A glutamine on a helix of the target sat at the center of this binding site, with hydrophobic side chains and arginines around it. The target was the GntR-type helix-turn-helix domain of an uncharacterized transcriptional regulator from Agrobacterium vitis, and the binder was an antibody Fv. Every structure described here was computed, and every effect on binding was judged from those models rather than measured.

Target sequence: AGRVSAAYHAIRNAIRTNVFPPGYQAAEIEIARQLGMSRTPVHEAMARLQEDGLVRILPKKGIIICAL

Starting VH and VL sequences: VH: QVQLVQSGAEVKKPGASVKVSCKASGYTSPLYQDHWVRQAPGQGLEWMGRISHLINLTKYAPRLQDRVTMTRDTSTSTVYMELSSLRSEDTAVYYCARWESGRYAYWGQGTTVTVSS VL: DVVMTQSPLSLPVTLGQPASISCKSSQSLDFGGDFTMLNWFQQRPGQSPRRLIYEASNRASGVPDRFSGSGSGTDFTLKISRVEAEDVGVYYCMQDLQGTGTFGQGTRLEIK

The two are predicted to dock like this:
């Protein structure tokens, strides 16, 4: 709930400001470490970002930041 | 290979502030944290705080949170630690450190801050 | 606050013999069931610290295999299988759970 929304917003802002650049591939666990969260809320946030077209989730490989 | 270069030694009087810089060069991912750690003469390491680069989130040691501020300038790849209301107990070597993916930890050369009356 | 307690604080060791350093945390360092937020650092005299172990048991880049870490939950151990002269220094455990950090008091390793 609150943690999922916080993760979504933080990553979206990082993408929009190019701190998290297009084409970068990261493991969800690395993102969770940056956010100070466990993997579960981060995974749910990534699913929402994928629906927005901002990331692509690669099973067992991590995520890729999409070009805007 | 990441290299961290810190600003030079400082001598301060009690009650003053000090701001130490740490400039990063070399390739790095966006998934890193910058830490500040200090070491008083003859003493162990004391963690002061960190910045999570991805979200620009700072966390400080509870003992120091009223006096420490950490900031970053992404355009110059520089992070800063400012400590105010200095006391003689703040005399120490101050280190910046960058941690990437757990496997890599890079450290600056240290900055000696001496607080004396 | 997570308190990290090391023992012993002073460790004289004969060259070529094993050494073992204990670190205990005041709360579990498990992060989401995936890994343990425990690090070990070495500081040689006059030098910046260097990471030896991350996530309780993984050697950092460039660390010799005579160093190993173990443990989980609240109890952790750093072992040096065969102490060499360059291993003289102070060893620290450090937790980084949930974005804050705490070092142990340090263990000074000396060759006797």
């Amino acid at each position: 709930a609150g943690r999922v929304s916080a993760a979504y917003h933080a990553i979206r802002n990082a993408i929009r400001t190019n701190v998290f650049p297009p084409g970068y591939q990261a493991a969800e666990i690395e993102i969770a470490r940056q956010l100070g969260m466990s993997r579960t809320p981060v995974h749910e946030a990534m699913a929402r970002l994928q629906e927005d077209g901002l990331v692509r989730i690669l099973p067992k490989k991590g995520i890729i930041i999409c070009a805007l | 290979q990441v290299q961290l270069v810190q600003s030079g030694a400082e001598v301060k009087k009690p009650g003053a502030s000090v701001k130490v810089s740490c400039k990063a060069s070399g390739y790095t991912s966006p998934l890193y944290q910058d830490h500040w750690v200090r070491q008083a003469p003859g003493q162990g390491l004391e963690w002061m705080g960190r910045i999570s680069h991805l979200i620009n989130l700072t966390k400080y040691a509870p003992r120091l949170q009223d006096r420490v501020t950490m900031t970053r300038d992404t355009s110059t790849s520089t992070v800063y630690m400012e400590l105010s209301s200095l006391r003689s107990e703040d005399t120490a070597v101050y280190y910046c450190a960058r941690w990437e993916s757990g496997r890599y930890a890079y450290w600056g050369q240290g900055t000696t801050v001496t607080v004396s009356s | 606050d997570v308190v990290m307690t090391q023992s012993p604080l002073s460790l004289p060791v004969t060259l070529g013999q094993p050494a073992s350093i204990s670190c205990k945390s005041s709360q579990s360092l498990d992060f989401g069931g995936d890994f343990t937020m425990l690090n070990w650092f070495q500081q040689r005299p006059g030098q910046s610290p260097r990471r030896l172990i991350y996530e309780a048991s993984n050697r950092a880049s460039g660390v010799p295999d005579r160093f190993s870490g173990s443990g989980s939950g609240t109890d952790f151990t750093l072992k040096i299988s065969r102490v060499e002269a360059e291993d003289v220094g102070v060893y620290y455990c450090m937790q980084d759970l949930q974005g804050t950090g705490t070092f142990g008091q340090g263990t000074r390793l000396e060759i006797k």

Numbering is sequential along each chain. In the starting model, CDR-H1 and CDR-H2 gathered around that glutamine, target Gln34, and covered target Phe20, Tyr24 and Leu35. The VL loops met target Ile29, Arg33 and Arg39. Each design was built on the running best, initially the starting Fv, and compared with it.

The first design carried VH Pro30Asp, replacing a CDR-H1 proline that rested against target Tyr24. Checked in silico, it looked like a severe downgrade. No reliable pose emerged, so new contacts could not be assigned. Proline stiffens a loop and offers an aromatic ring a nonpolar face, and aspartate probably did neither.

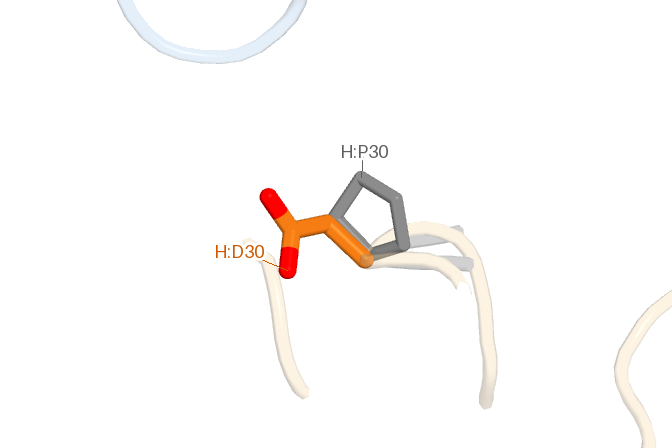
VH Pro30Asp is shown with the old binder overlaid on the new pose, the old side chain gray and the new one orange; target residues, blue in close-ups, are too distant to appear here. These views use one predicted model apiece and draw its polar contacts as dashes; the text counts only contacts that most of the models share.

VH Ser52His changed a CDR-H2 serine that lay against target Gln34 and hydrogen-bonded to its backbone. Introduced into the binder, it badly compromised the predicted affinity. The antibody could not be placed with confidence. An imidazole was plausibly too bulky for a spot where a small hydroxyl had reached the target's main chain.

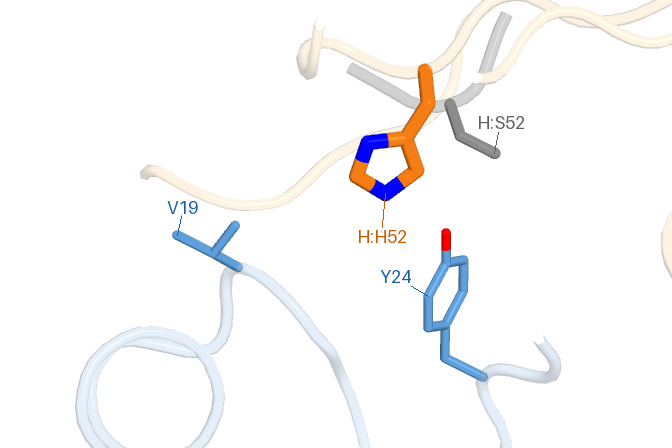
VH Ser52His is shown with target Val19 and Tyr24, the old binder overlaid on the new pose.

VL Met37Tyr replaced a CDR-L1 methionine that only grazed target Arg33. The variant's modelled grip neither tightened nor loosened, and the starting Fv remained the running best. The tyrosine hydrogen-bonded to the backbone of target Ile15 and touched target Arg16 and Asn18. These contacts belonged to a different pose, so they were not simply additions to the original interface.

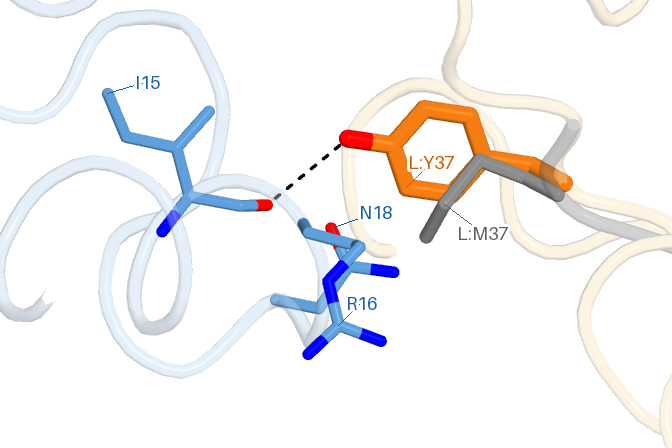
VL Met37Tyr is shown with target Ile15, Arg16 and Asn18, the old binder overlaid on the new pose.

VH Leu31Ser shortened a CDR-H1 leucine nestled among target Phe20, Tyr24, Ala26 and Gln34. In silico, this looked like a major downgrade, and the leucine stayed. The pose became uncertain, probably because a small polar serine could not fill the largely nonpolar space between those residues.

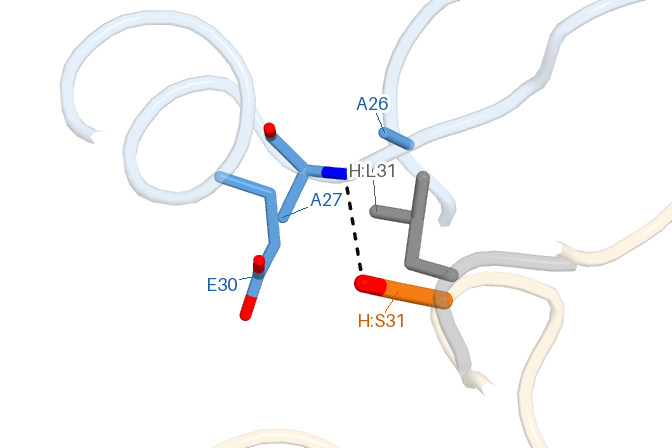
VH Leu31Ser is shown with target Ala26, Ala27 and Glu30, the old binder overlaid on the new pose.

VL Phe35Tyr added a hydroxyl to a CDR-L1 ring that leaned on target Ile29. The mutation improved the predicted affinity, and this design became the running best. Tyrosine leaned on the same isoleucine, so the contacts did not explain the gain.

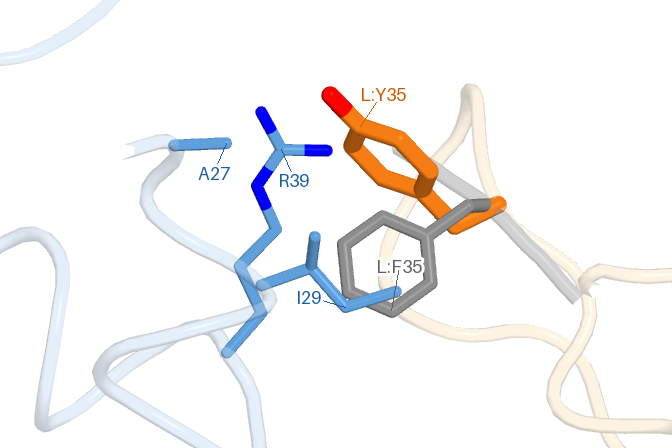
VL Phe35Tyr is shown with target Ala27, Ile29 and Arg39, the old binder overlaid on the new pose.

VH His53Ser altered a CDR-H2 residue that hydrogen-bonded to target Gln34 through its backbone. The computed grip tightened, and the serine was carried forward alongside VL Tyr35. The backbone bond remained, and the new hydroxyl also bonded to the glutamine. Nearby, VH Ser29 traded packing for a hydrogen bond with target Tyr24, VH Pro30 shifted from target Pro21 to Phe20, and VH Leu54 left target Ala14. A short polar side chain likely suited the glutamine's amide, though the other adjustments may have contributed.

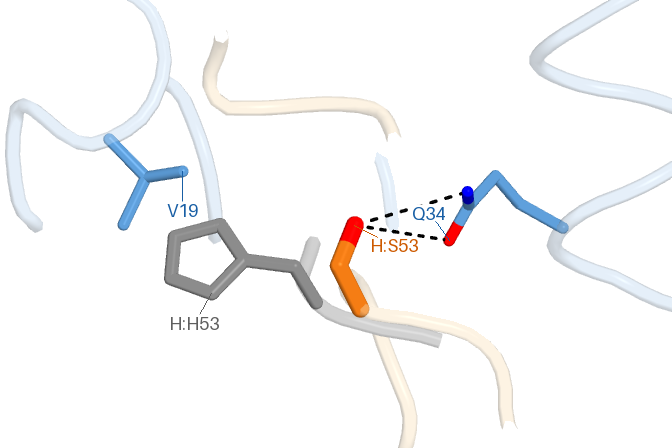
VH His53Ser is shown with target Val19 and Gln34.

VH Trp99Glu put an acid in place of a CDR-H3 tryptophan that had no consistent contact with the target. Checked in silico, it looked like a wash, and the running best was unchanged. The glutamate formed a salt bridge with target Arg33 but also sat near the like charge of target Glu30. VH Arg50 came close to target Arg33 as well, and CDR-H1 lost some contacts. The gains and costs may have cancelled.

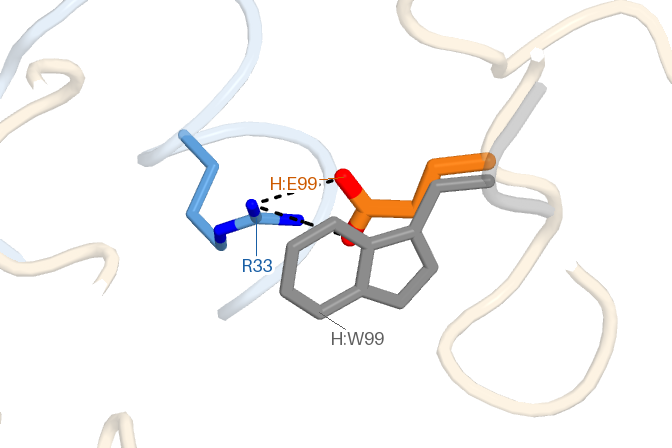
VH Trp99Glu is shown with target Arg33.

VL Asp34Trp removed a CDR-L1 aspartate that lay against target Arg39 and formed a salt bridge with it. Introduced into the binder, it compromised the predicted affinity and was set aside. The tryptophan touched target Arg39 and Lys60, and VL Tyr35 gained a hydrogen bond to that lysine's backbone. In this background, the added contacts apparently did not repay the lost charge pair.

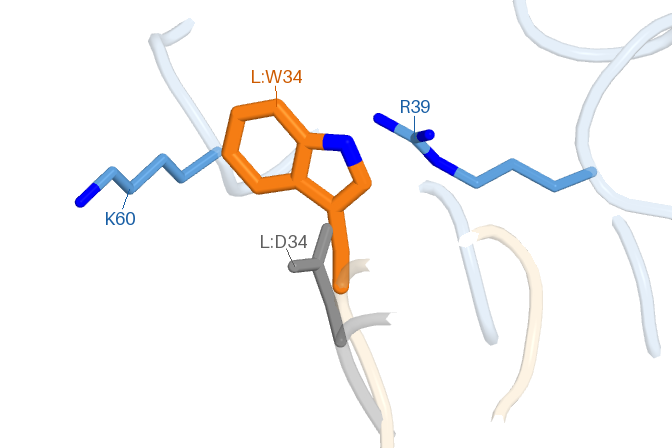
VL Asp34Trp is shown with target Arg39 and Lys60.

VL Asp34Gln exchanged the same partner of target Arg39 for a neutral amide. The modelled grip loosened, so the aspartate stayed. Glutamine offered the arginine a hydrogen bond in place of the salt bridge, and VL Phe31 lost contact with target Ser38. Together with the tryptophan result, this suggested that the loop benefited from negative charge near the arginine.

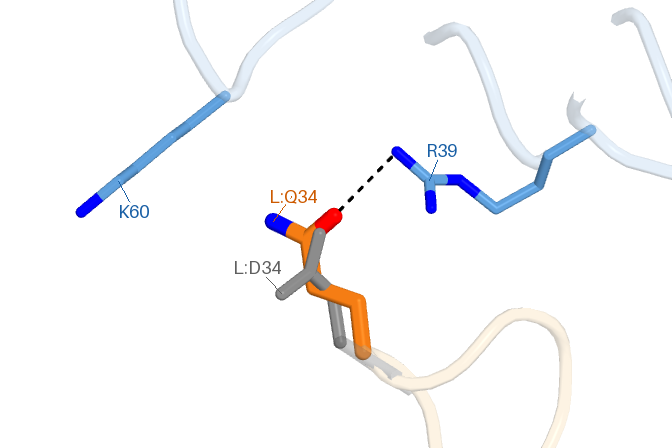
VL Asp34Gln is shown with target Arg39 and Lys60.

VL Met37Tyr was then tried on the current running best, where the methionine touched target Ile29 and Arg33. In silico it looked like a downgrade and was not kept. The tyrosine held on to the isoleucine but not the arginine, which VL Tyr35 engaged instead. VL Phe31 lost its packing against target Ile29 and Ala32, and VL Gly32 lost its backbone hydrogen bond to target Arg39. The rigid ring had helped in neither background, perhaps because it could not fit without rearranging the interface.

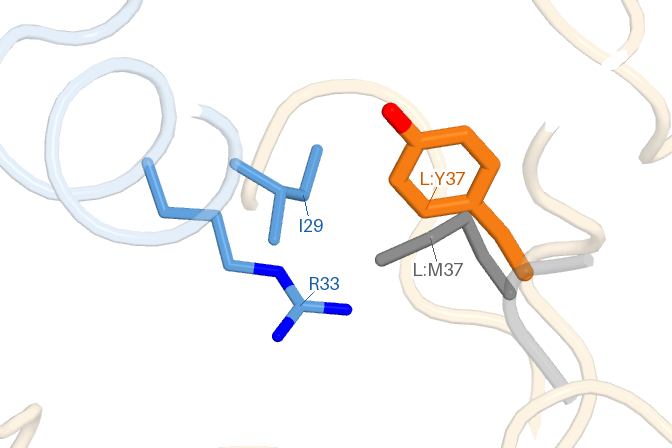
VL Met37Tyr is shown with target Ile29 and Arg33.

VH Leu31Tyr/Arg50Tyr/Ser101His changed all three VH loops. The leucine had contacted target Phe20, Ala26, Glu30 and Gln34, the arginine had hydrogen-bonded to the backbone of target Arg33, and the serine had just brushed target Glu30. Together, the mutations severely compromised the predicted affinity and were dropped. There was no trustworthy pose to inspect. Crowding at VH position 31 was a plausible cause, but the three effects could not be separated.

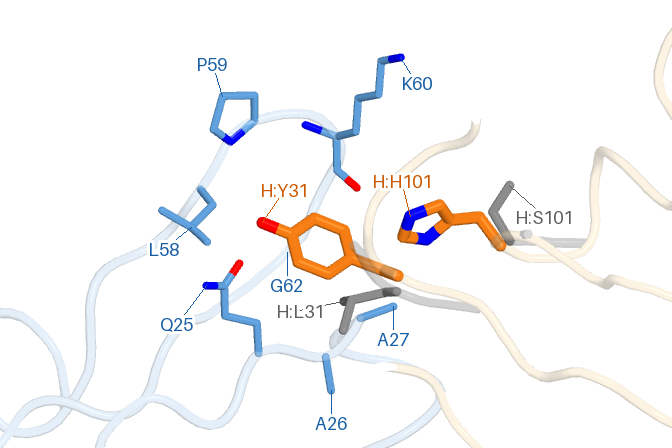
VH Leu31Tyr/Ser101His is shown with target residues including Gln25, Ala26, Leu58 and Lys60, the old binder overlaid on the new pose.

VH Leu31Ile/Ser52Tyr/Leu54Ser replaced residues that all touched target Gln34, with both leucines also meeting target Phe20. The computed grip loosened drastically, and the running best stood. The model settled on no dependable pose. A bulky ring at VH position 52 echoed the earlier histidine, although reshaping one leucine or making the other polar could also have been responsible.

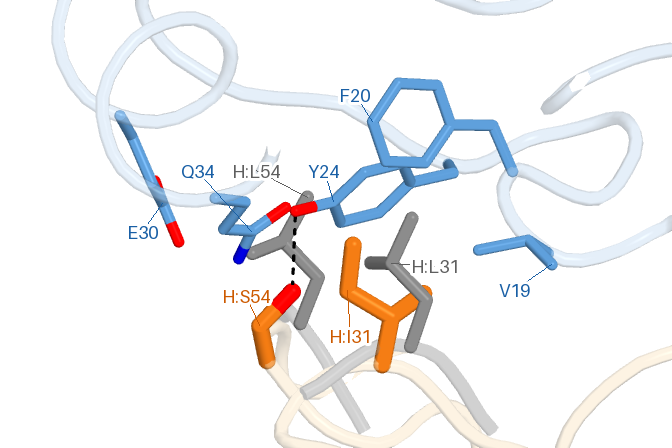
VH Leu31Ile/Leu54Ser is shown with target Val19, Phe20, Tyr24, Glu30 and Gln34, the old binder overlaid on the new pose.

VH Tyr32Phe took the hydroxyl off a CDR-H1 residue whose backbone hydrogen-bonded to target Gln34. Checked in silico, it looked like a slight upgrade and became the running best. The bond persisted, as a main-chain interaction can when the side chain changes. The hydroxyl seemed dispensable, but nothing in the contacts accounted for the small gain.

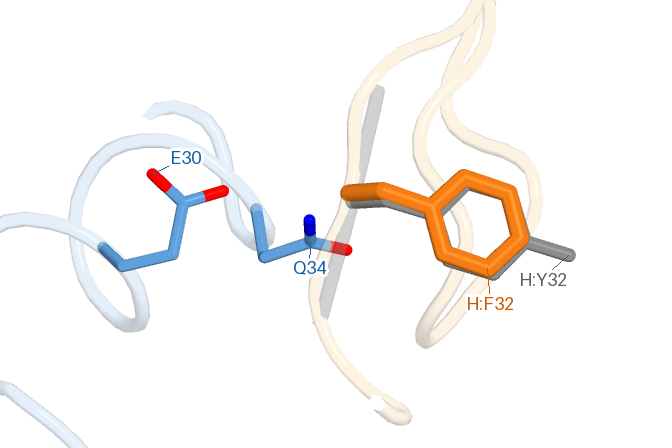
VH Tyr32Phe is shown with target Glu30 and Gln34.

The next design combined VH Trp99Glu/Ala105Asp with VL Gly32Asp. Neither CDR-H3 residue had made lasting contact with the target, while the glycine's backbone had hydrogen-bonded to target Arg39. Introduced together, the mutations improved the predicted affinity, and all were carried forward. VH Glu99 formed a salt bridge with target Arg33, whereas VH Asp105 found no regular partner on the target. VL Asp32 kept the backbone bond, lay against target Ser38 and Arg39, and added a salt bridge to that arginine and a hydrogen bond to its main chain. Matching acids to arginines probably helped. VH Trp99Glu alone had been neutral earlier, which pointed to the other mutations or the combination, but none could be credited individually.

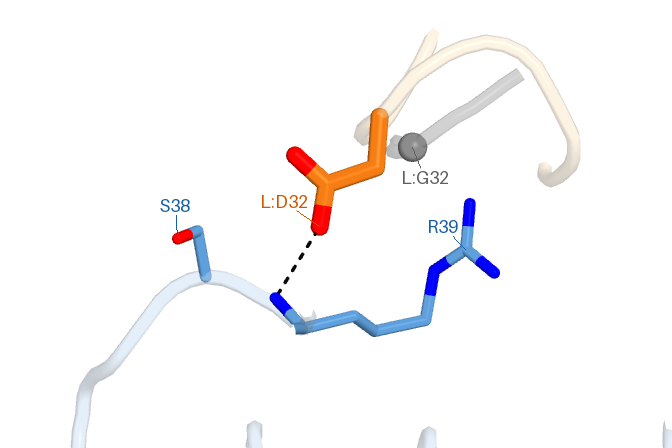
VL Gly32Asp is shown with target Ser38 and Arg39.

VL Asp34Trp was tested in this background too, where the aspartate still touched target Arg39 and paired with its charge. The modelled grip neither tightened nor loosened, and the aspartate was retained. The tryptophan spread over target Glu28, Ile29 and Arg39, and VL Phe31 reached target Ala32. VL Asp32 lost its salt bridge and backbone hydrogen bond to the arginine, so it had not simply taken over the charge pair. Broader packing may instead have offset the polar losses this time.

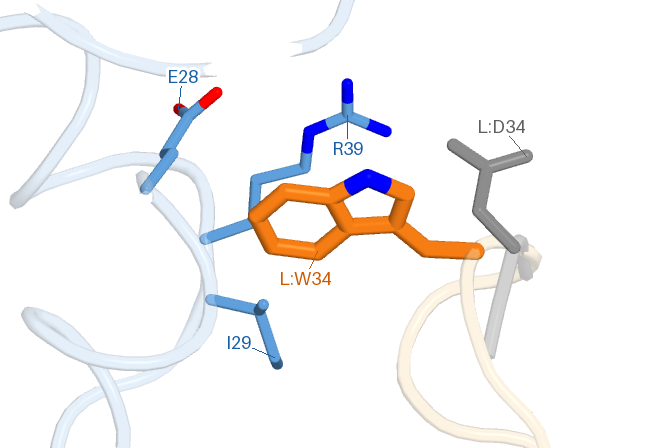
VL Asp34Trp is shown with target Glu28, Ile29 and Arg39.

The best design overall carried VH Tyr32Phe/His53Ser/Trp99Glu/Ala105Asp and VL Gly32Asp/Phe35Tyr. The predictions ranked it far above the starting Fv, and its interface was modelled with confidence.

Final VH and VL sequences: VH: QVQLVQSGAEVKKPGASVKVSCKASGYTSPLFQDHWVRQAPGQGLEWMGRISSLINLTKYAPRLQDRVTMTRDTSTSTVYMELSSLRSEDTAVYYCAREESGRYDYWGQGTTVTVSS VL: DVVMTQSPLSLPVTLGQPASISCKSSQSLDFDGDYTMLNWFQQRPGQSPRRLIYEASNRASGVPDRFSGSGSGTDFTLKISRVEAEDVGVYYCMQDLQGTGTFGQGTRLEIK

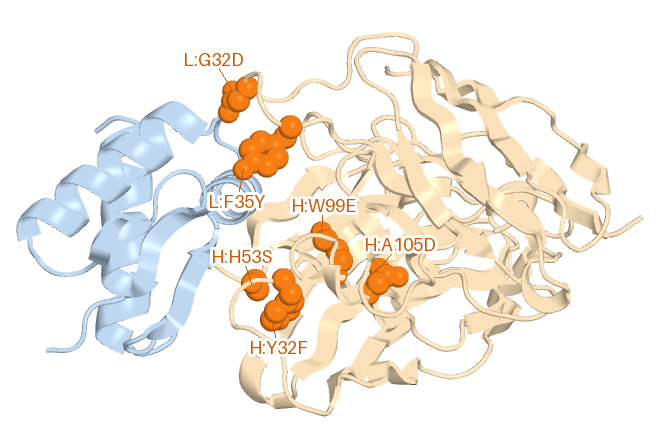
The whole final complex is shown with the target pale blue, the binder pale orange and the side chains that differ from the start as orange spheres.

Against this target, the predictions favored a close fit around target Gln34: small hydroxyl side chains at VH positions 52 and 53, supported by backbone hydrogen bonds from VH Phe32, Ser53 and Leu54. Around that center they favored nonpolar residues, with VH Pro30, Leu31, Leu54, Ile55 and Leu57 covering the patch formed by target Phe20, Tyr24 and Leu35. Target Ile29 was met by the rings of VL Phe31 and Tyr35, and tyrosine was preferred to phenylalanine at the latter position. The best model also gave the arginines acidic partners, VH Glu99 and VL Asp96 for target Arg33, and VL Asp32 and Asp34 for target Arg39.

The predictions argued most strongly against an acid at VH position 30, a small polar residue at VH position 31 and bulk at VH position 52. Tyrosine at VL position 37 and removal of the acid at VL position 34 were neutral at best, with effects that depended on the rest of the design.